Researcher: The target is a helix-turn-helix transcriptional regulator from Megamonas.

Target sequence: MSRLQVFILAELNVAQAFKKVRGITVKELADRIPIKSPVDTVYRNIKILIDEGFVEKGIKVGKSDSYYITEAGIVALKKEKN

Starting antibody Fv, numbered sequentially along each chain: VH: QVQLQESGPGLVKPSETLSLTCTVSGGSISFSGYRWGWIRQPPGKGLEWIGSIFSPRNPNYNPSLKSRVTISVDTSKNQFSLKMNSMTAADTAVYYCARDDDPYDYSRDYYITGPFAYWGQGTLVTVSS VL: QSALTQPPSVSGAPGQRVAISCTGSSADISDSSDVHWYQQLPRTAPKLLIYGDDLRASGVPDRFSGSQSGTSASLVITGLQPEDEADYFCQSVPNGSNAVVFGTGTKVTVL

Modeller: All structures and binding effects here are computed predictions, not measurements.

Researcher: VL Ser32 lies against target Lys60 and hydrogen-bonds to it through its backbone. Does Ser32Gly improve affinity?

Modeller: No, predicted affinity is steady, and the starting design remains the incumbent. Glycine only grazes target Lys60 and Gly62, so the serine's contacts seem dispensable here.

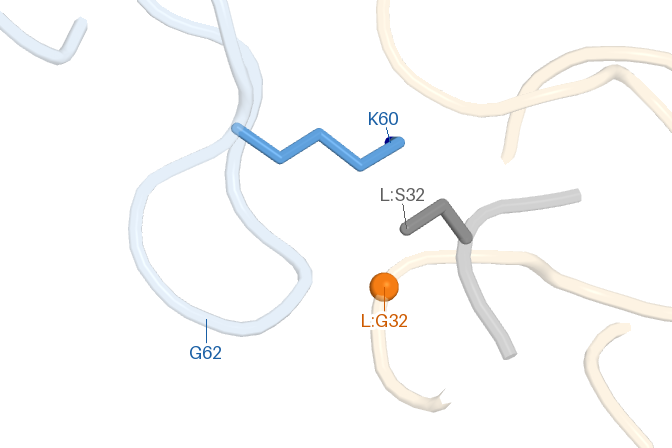
VL Ser32Gly near target Lys60 and Gly62, with the old side chain gray, the new one orange and target residues blue. Throughout, dashed lines are the polar contacts of just the one model drawn; the text counts only contacts that most of the models share.

Researcher: VH Phe54 rests on target Lys47 and Asp51. How is binding affected by VH Phe54Leu + VL Ser32Asp?

Modeller: Hardly at all in the prediction, so the incumbent stays. The pose shifts and Asp32 finds no lasting contact. Leucine covers the same two target residues, suggesting that another hydrophobic side chain can stand in for the ring.

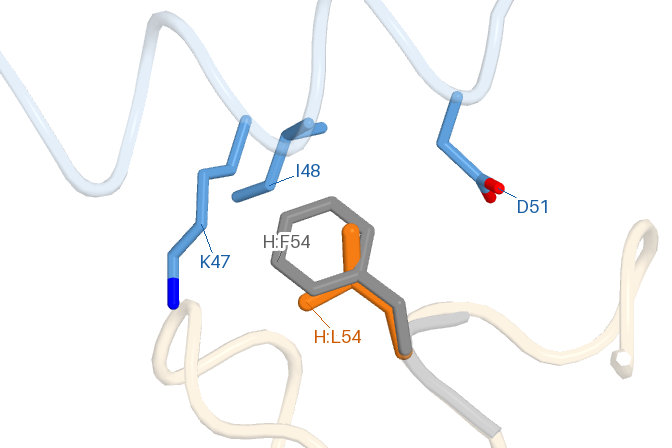
VH Phe54Leu near target Lys47, Ile48 and Asp51, with the old binder laid onto the new pose.

Researcher: VH Asp102 packs against and hydrogen-bonds to target Tyr43, and forms a salt bridge with Lys47. VH Asp109 pairs with target Lys27. Does Asp102Pro + Asp109Gly reduce the hold?

Modeller: Yes, the predicted hold is reduced, and no reliable pose emerges. Losing two acids that face lysines may be costly, and proline and glycine could also reshape CDR-H3. This mutant cannot separate the swaps.

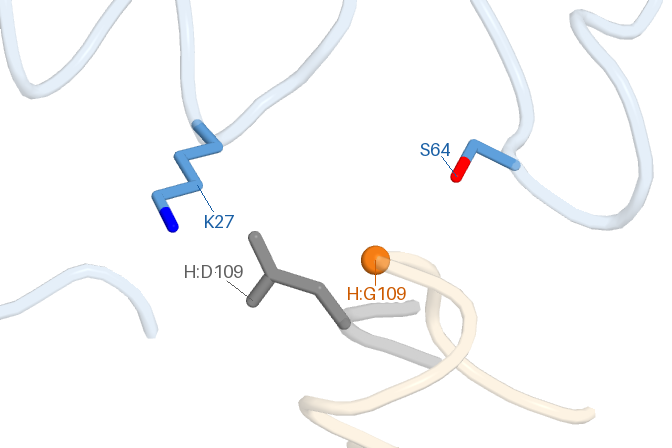
VH Asp109Gly near target Lys27 and Ser64, with the mutant laid onto the earlier pose.

Researcher: VL Asp34 forms a salt bridge with target Lys63. Is the binder worse than the incumbent after Asp34Glu?

Modeller: Yes, it is predicted to bind worse, and its placement is uncertain. The charge is unchanged, so the extra methylene probably puts the carboxylate in a less suitable spot.

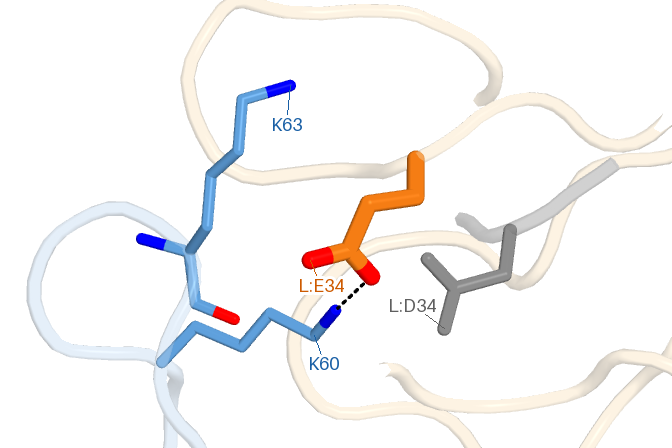
VL Asp34Glu near target Lys60 and Lys63.

Researcher: VH Ser55 sits against target Asp51 and hydrogen-bonds to it. Does Ser55His improve affinity?

Modeller: No, predicted affinity drops, with no dependable pose. Histidine can donate a hydrogen bond too, but its ring may be too bulky where a small hydroxyl fits.

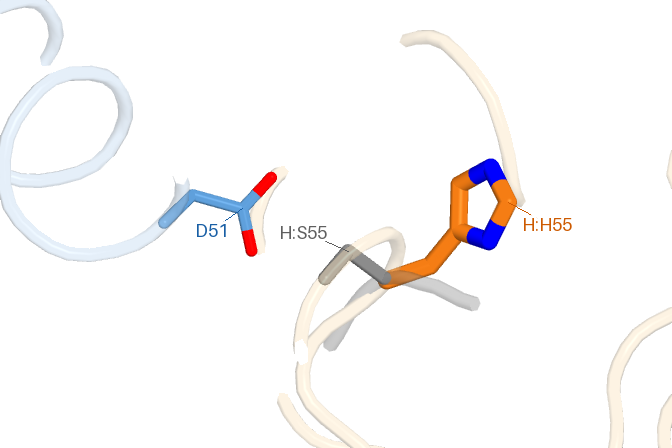
VH Ser55His near target Asp51.

Researcher: VH Arg35 has no stable target contact, while VH Asp109 has its Lys27 salt bridge. How does Arg35Tyr + Asp109Gly affect binding?

Modeller: It doesn't, really, as modelled, and the incumbent stands. Tyr35 leans on target Lys47, VH Asn58 gains hydrogen bonds to Asp51, and Gly109 loses Lys27. That bridge looks replaceable, which casts suspicion on Asp102Pro in the earlier pair, though the gains here could mask a cost.

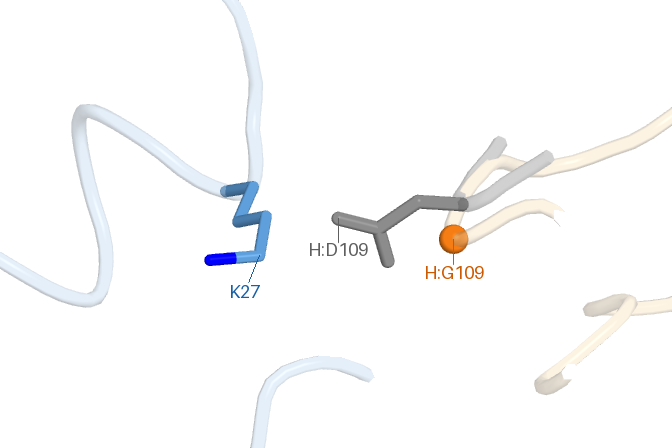
VH Asp109Gly near target Lys27.

Researcher: Does VH Phe54Arg, replacing the ring on target Lys47 and Asp51, loosen the hold?

Modeller: Yes, the computed hold is weaker, and the pose is unresolved. Arginine could pair with Asp51, but it would bring positive charge beside Lys47 and give up hydrophobic packing.

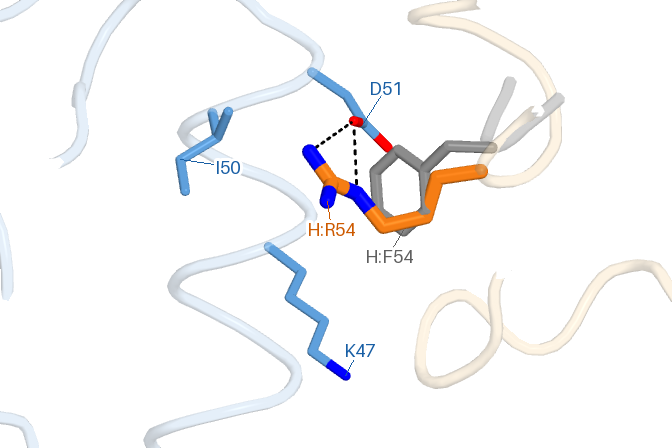
VH Phe54Arg near target Lys47, Ile50 and Asp51.

Researcher: VH Tyr110 lies along target Lys63 and Ser64. Is VH Phe54Tyr + Tyr110Phe a worse binder than the incumbent?

Modeller: Yes, it is expected to bind worse, and no convincing pose appears. One ring gains a hydroxyl and the other loses one. Either could be responsible.

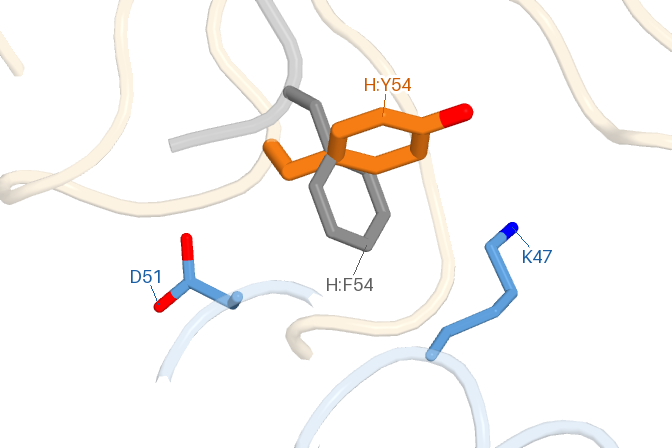
VH Phe54Tyr near target Lys47 and Asp51.

Researcher: VH Tyr111 packs against target Val26 and Tyr43 and hydrogen-bonds to Asp40. Does Tyr111Phe improve affinity?

Modeller: Yes, predicted affinity improves greatly, making this the incumbent. Phenylalanine contacts target Val26, Val39, Asp40 and Tyr43. Elsewhere, VH Asn58 gains a hydrogen bond to Asp51, while the salt bridges to Glu52 and Lys27 disappear. In this setting, the ring may settle into the largely hydrophobic patch more easily without a hydroxyl to accommodate.

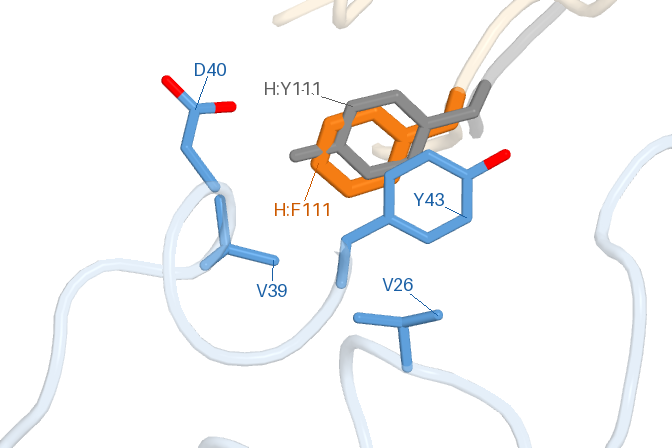
VH Tyr111Phe near target Val26, Val39, Asp40 and Tyr43.

Researcher: VH Phe111 now covers that patch, and VL Ala99 makes no lasting contact. How is binding affected by VH Phe111Tyr + VL Ala99Asp?

Modeller: Very negatively, in the prediction. Tyrosine hydrogen-bonds to the backbone of target Val39 and Asp40, Asp99 finds no partner, and VL Ser32 loses its bond to Lys60. Undoing the previous swap could explain the fall, though Asp99 may contribute.

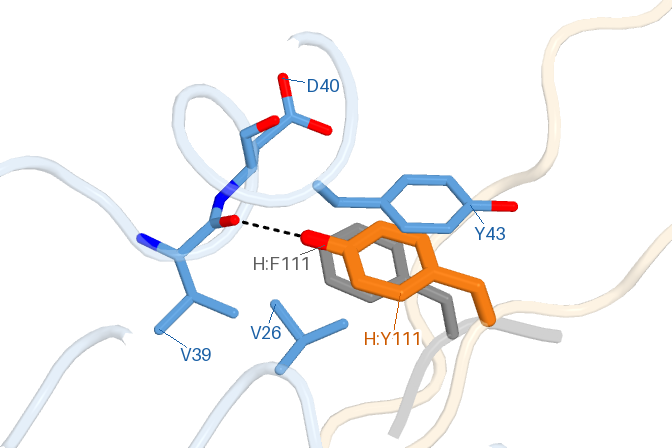
VH Phe111Tyr near target Val26, Val39, Asp40 and Tyr43.

Researcher: In the incumbent, VH Tyr104 touches target Val39. Does Tyr104Val reduce the hold?

Modeller: Yes, the predicted hold is much weaker, without a trustworthy pose. Valine is hydrophobic but may be too short to reach Val39 or to support the loop as the ring does.

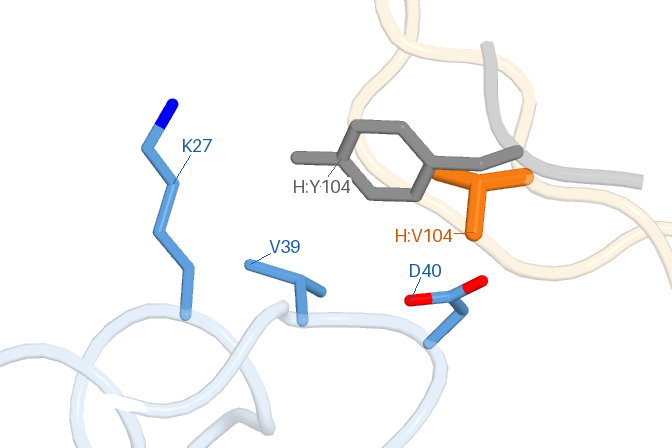
VH Tyr104Val near target Lys27, Val39 and Asp40.

Researcher: VH Asn58 hydrogen-bonds to both the side chain and backbone of target Asp51. Is the binder worse after Asn58His?

Modeller: Yes, it is modelled as binding worse than the incumbent. Histidine keeps both bonds and adds packing against Asp51, so the contacts don't explain the loss.

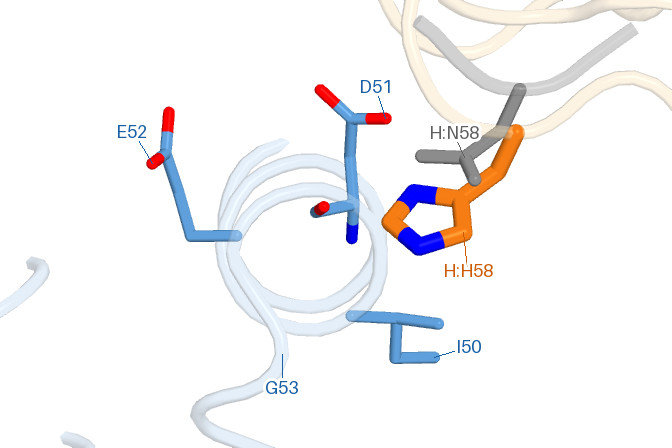
VH Asn58His near target Ile50, Asp51, Glu52 and Gly53.

Researcher: Does VH Phe111Met, at the patch of target Val26, Val39, Asp40 and Tyr43, improve affinity?

Modeller: No, computed affinity is steady, and phenylalanine stays. Methionine touches only Asp40 and Tyr43. VH Asp102 loses its hydrogen bond to Tyr43, while VH Tyr34 gains one to target Arg44. A flexible hydrophobic side chain seems adequate, perhaps helped by such rearrangements.

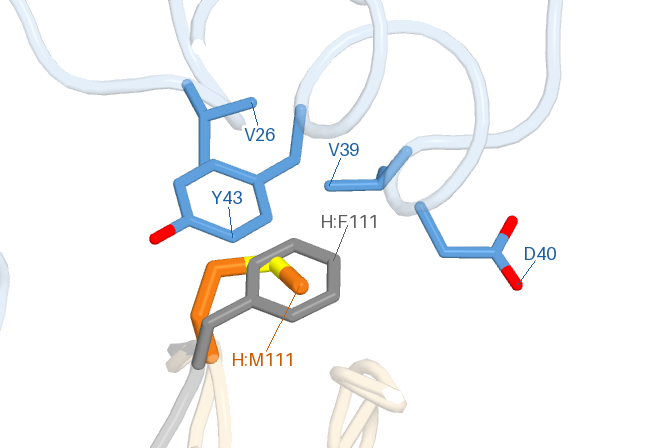
VH Phe111Met near target Val26, Val39, Asp40 and Tyr43.

Researcher: VH Phe54 now contacts target Ile48 as well as Lys47 and Asp51, and VH Tyr106 has no steady partner. How does Phe54Asn + Tyr106Phe affect binding?

Modeller: Very negatively, as computed, with no settled pose. A small polar residue at VH 54 would sacrifice hydrophobic packing, which fits the other swaps there, but Tyr106Phe may share the blame.

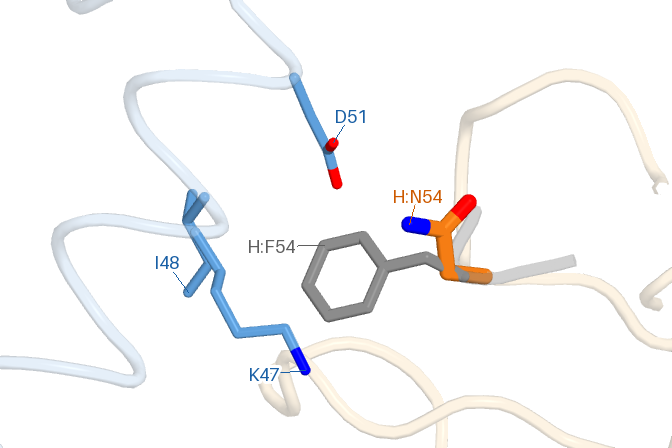
VH Phe54Asn near target Lys47, Ile48 and Asp51.

Researcher: VH Asp100 makes no stable target contact, and VH Phe111 still covers its patch. Does Asp100Glu + Phe111Tyr reduce the hold?

Modeller: No, the predicted hold becomes firmer, and this mutant becomes the incumbent. Tyr111 packs only against target Tyr43, and Glu100 has no lasting contact. VH Asp109 regains Lys27, VL Asp34 and Asn95 form new bonds to Lys60, and VH Asn58 loses a bond to Asp51. With tyrosine restored, Asp100Glu is the only difference from the start, so it earns the credit for the gain over that design. It may act indirectly by shaping CDR-H3.

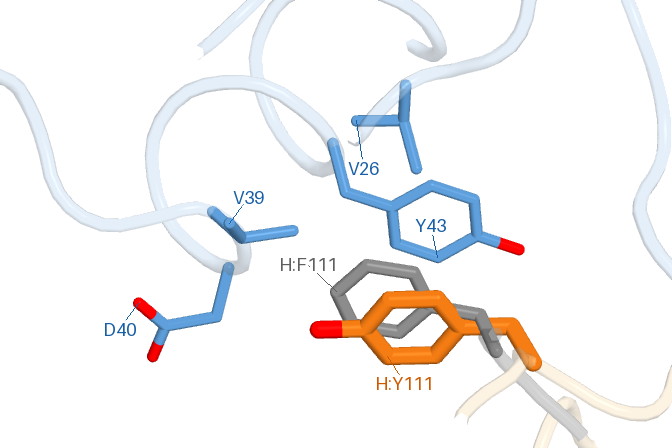
VH Phe111Tyr near target Val26, Val39, Asp40 and Tyr43.

Researcher: VH Gly33 makes a backbone hydrogen bond to target Lys47, and VH Ser55 now just brushes Asp51. Is the binder worse after Gly33Glu + Ser55Leu?

Modeller: Yes, it is predicted to bind far worse than the incumbent, and cannot be placed reliably. Both swaps add bulk, so crowding against this target helix is plausible, though neither is isolated.

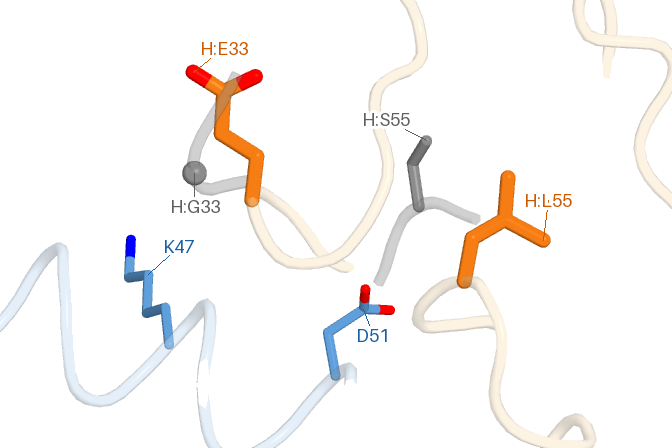
VH Gly33Glu + Ser55Leu near target Lys47 and Asp51.

Researcher: VL Ser32 now touches target Lys60 and hydrogen-bonds to the Gly62 backbone. Does Ser32Tyr improve affinity?

Modeller: No, predicted affinity drops sharply. Tyrosine lies against both residues, but the hydrogen bond goes, as does VL Asp34's salt bridge to Lys60. Since glycine and aspartate were tolerated earlier, bulk is the likelier problem.

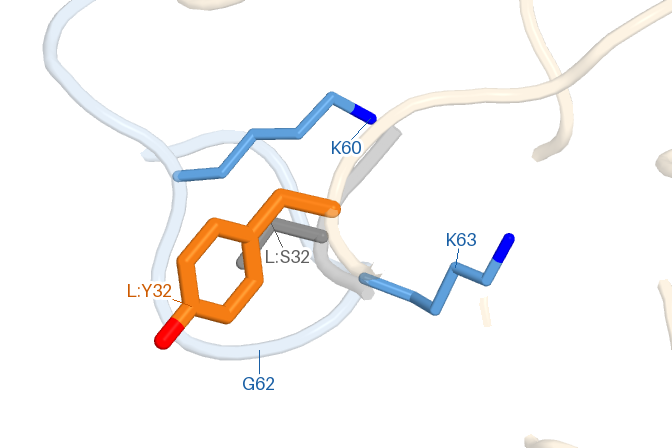
VL Ser32Tyr near target Lys60, Gly62 and Lys63.

Researcher: VH Asp109 again pairs with target Lys27, and VL Pro94 has no steady contact. How is binding affected by VH Asp109Gln + VL Pro94Val?

Modeller: Positively, in the prediction, so both swaps enter the incumbent. Neither new residue keeps a target contact, but VL Asn98 gains a hydrogen bond to target Lys57. Removing proline may let CDR-L3 adjust, although the credit cannot be divided between the swaps.

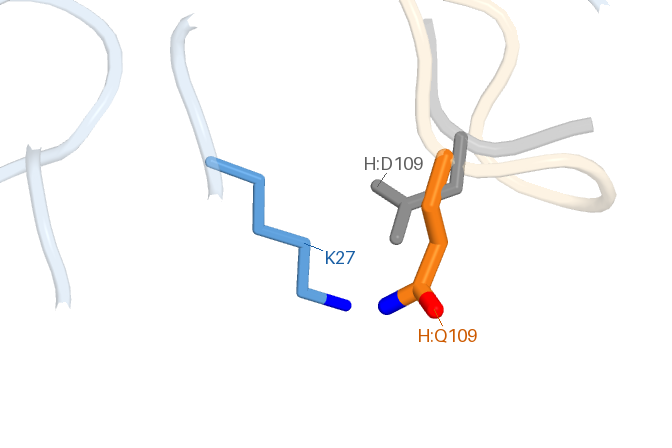
VH Asp109Gln near target Lys27.

Researcher: Which design is best overall?

Modeller: That last mutant, carrying VH Asp100Glu + Asp109Gln and VL Pro94Val. It is predicted to bind far better than the start, with a confidently modelled interface.

Final sequence: VH: QVQLQESGPGLVKPSETLSLTCTVSGGSISFSGYRWGWIRQPPGKGLEWIGSIFSPRNPNYNPSLKSRVTISVDTSKNQFSLKMNSMTAADTAVYYCAREDDPYDYSRQYYITGPFAYWGQGTLVTVSS VL: QSALTQPPSVSGAPGQRVAISCTGSSADISDSSDVHWYQQLPRTAPKLLIYGDDLRASGVPDRFSGSQSGTSASLVITGLQPEDEADYFCQSVVNGSNAVVFGTGTKVTVL

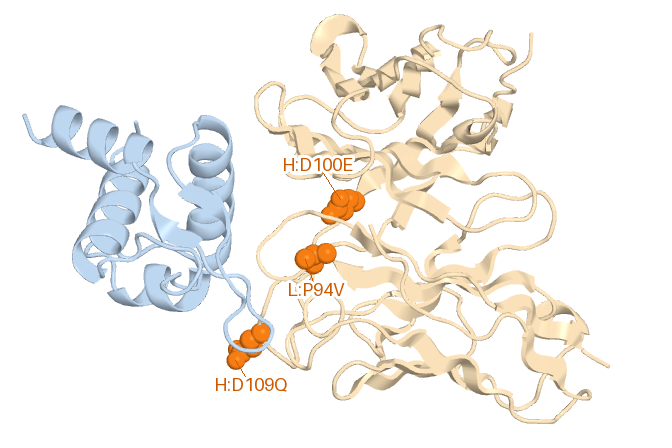
The final complex, with the target pale blue, the binder pale orange and side chains that differ from the start as orange spheres.

Researcher: What does this target want from a binder?

Modeller: Along the target helix bearing Tyr43, Lys47 and Asp51, the predictions favor a hydrophobic residue at VH 54, small residues at VH 33 and 55, and aspartate at VH 102 to engage Tyr43 and Lys47. Some of that evidence comes from paired swaps. They also favor tyrosine over valine at VH 104 and asparagine over histidine at VH 58. VH 111 suits a large hydrophobic side chain against Tyr43: phenylalanine or methionine in the starting background, while tyrosine does well alongside Glu100.

At the target loop bearing Lys60 and Lys63, the favored arrangement has a small residue at VL 32 and aspartate at VL 34. VL Asp53 also pairs with Lys63 and VH Tyr110 lies against it, while CDR-L3 hydrogen-bonds to target Lys20, Lys57 and Lys60.

The predictions argue against bulk at VL 32 or VH 55, arginine and probably other polar residues at VH 54, and a longer acid at VL 34. The Lys27 salt bridge appears optional. None of the three retained swaps makes a steady target contact, so the predictions also favor attention to residues that may position the binding loops.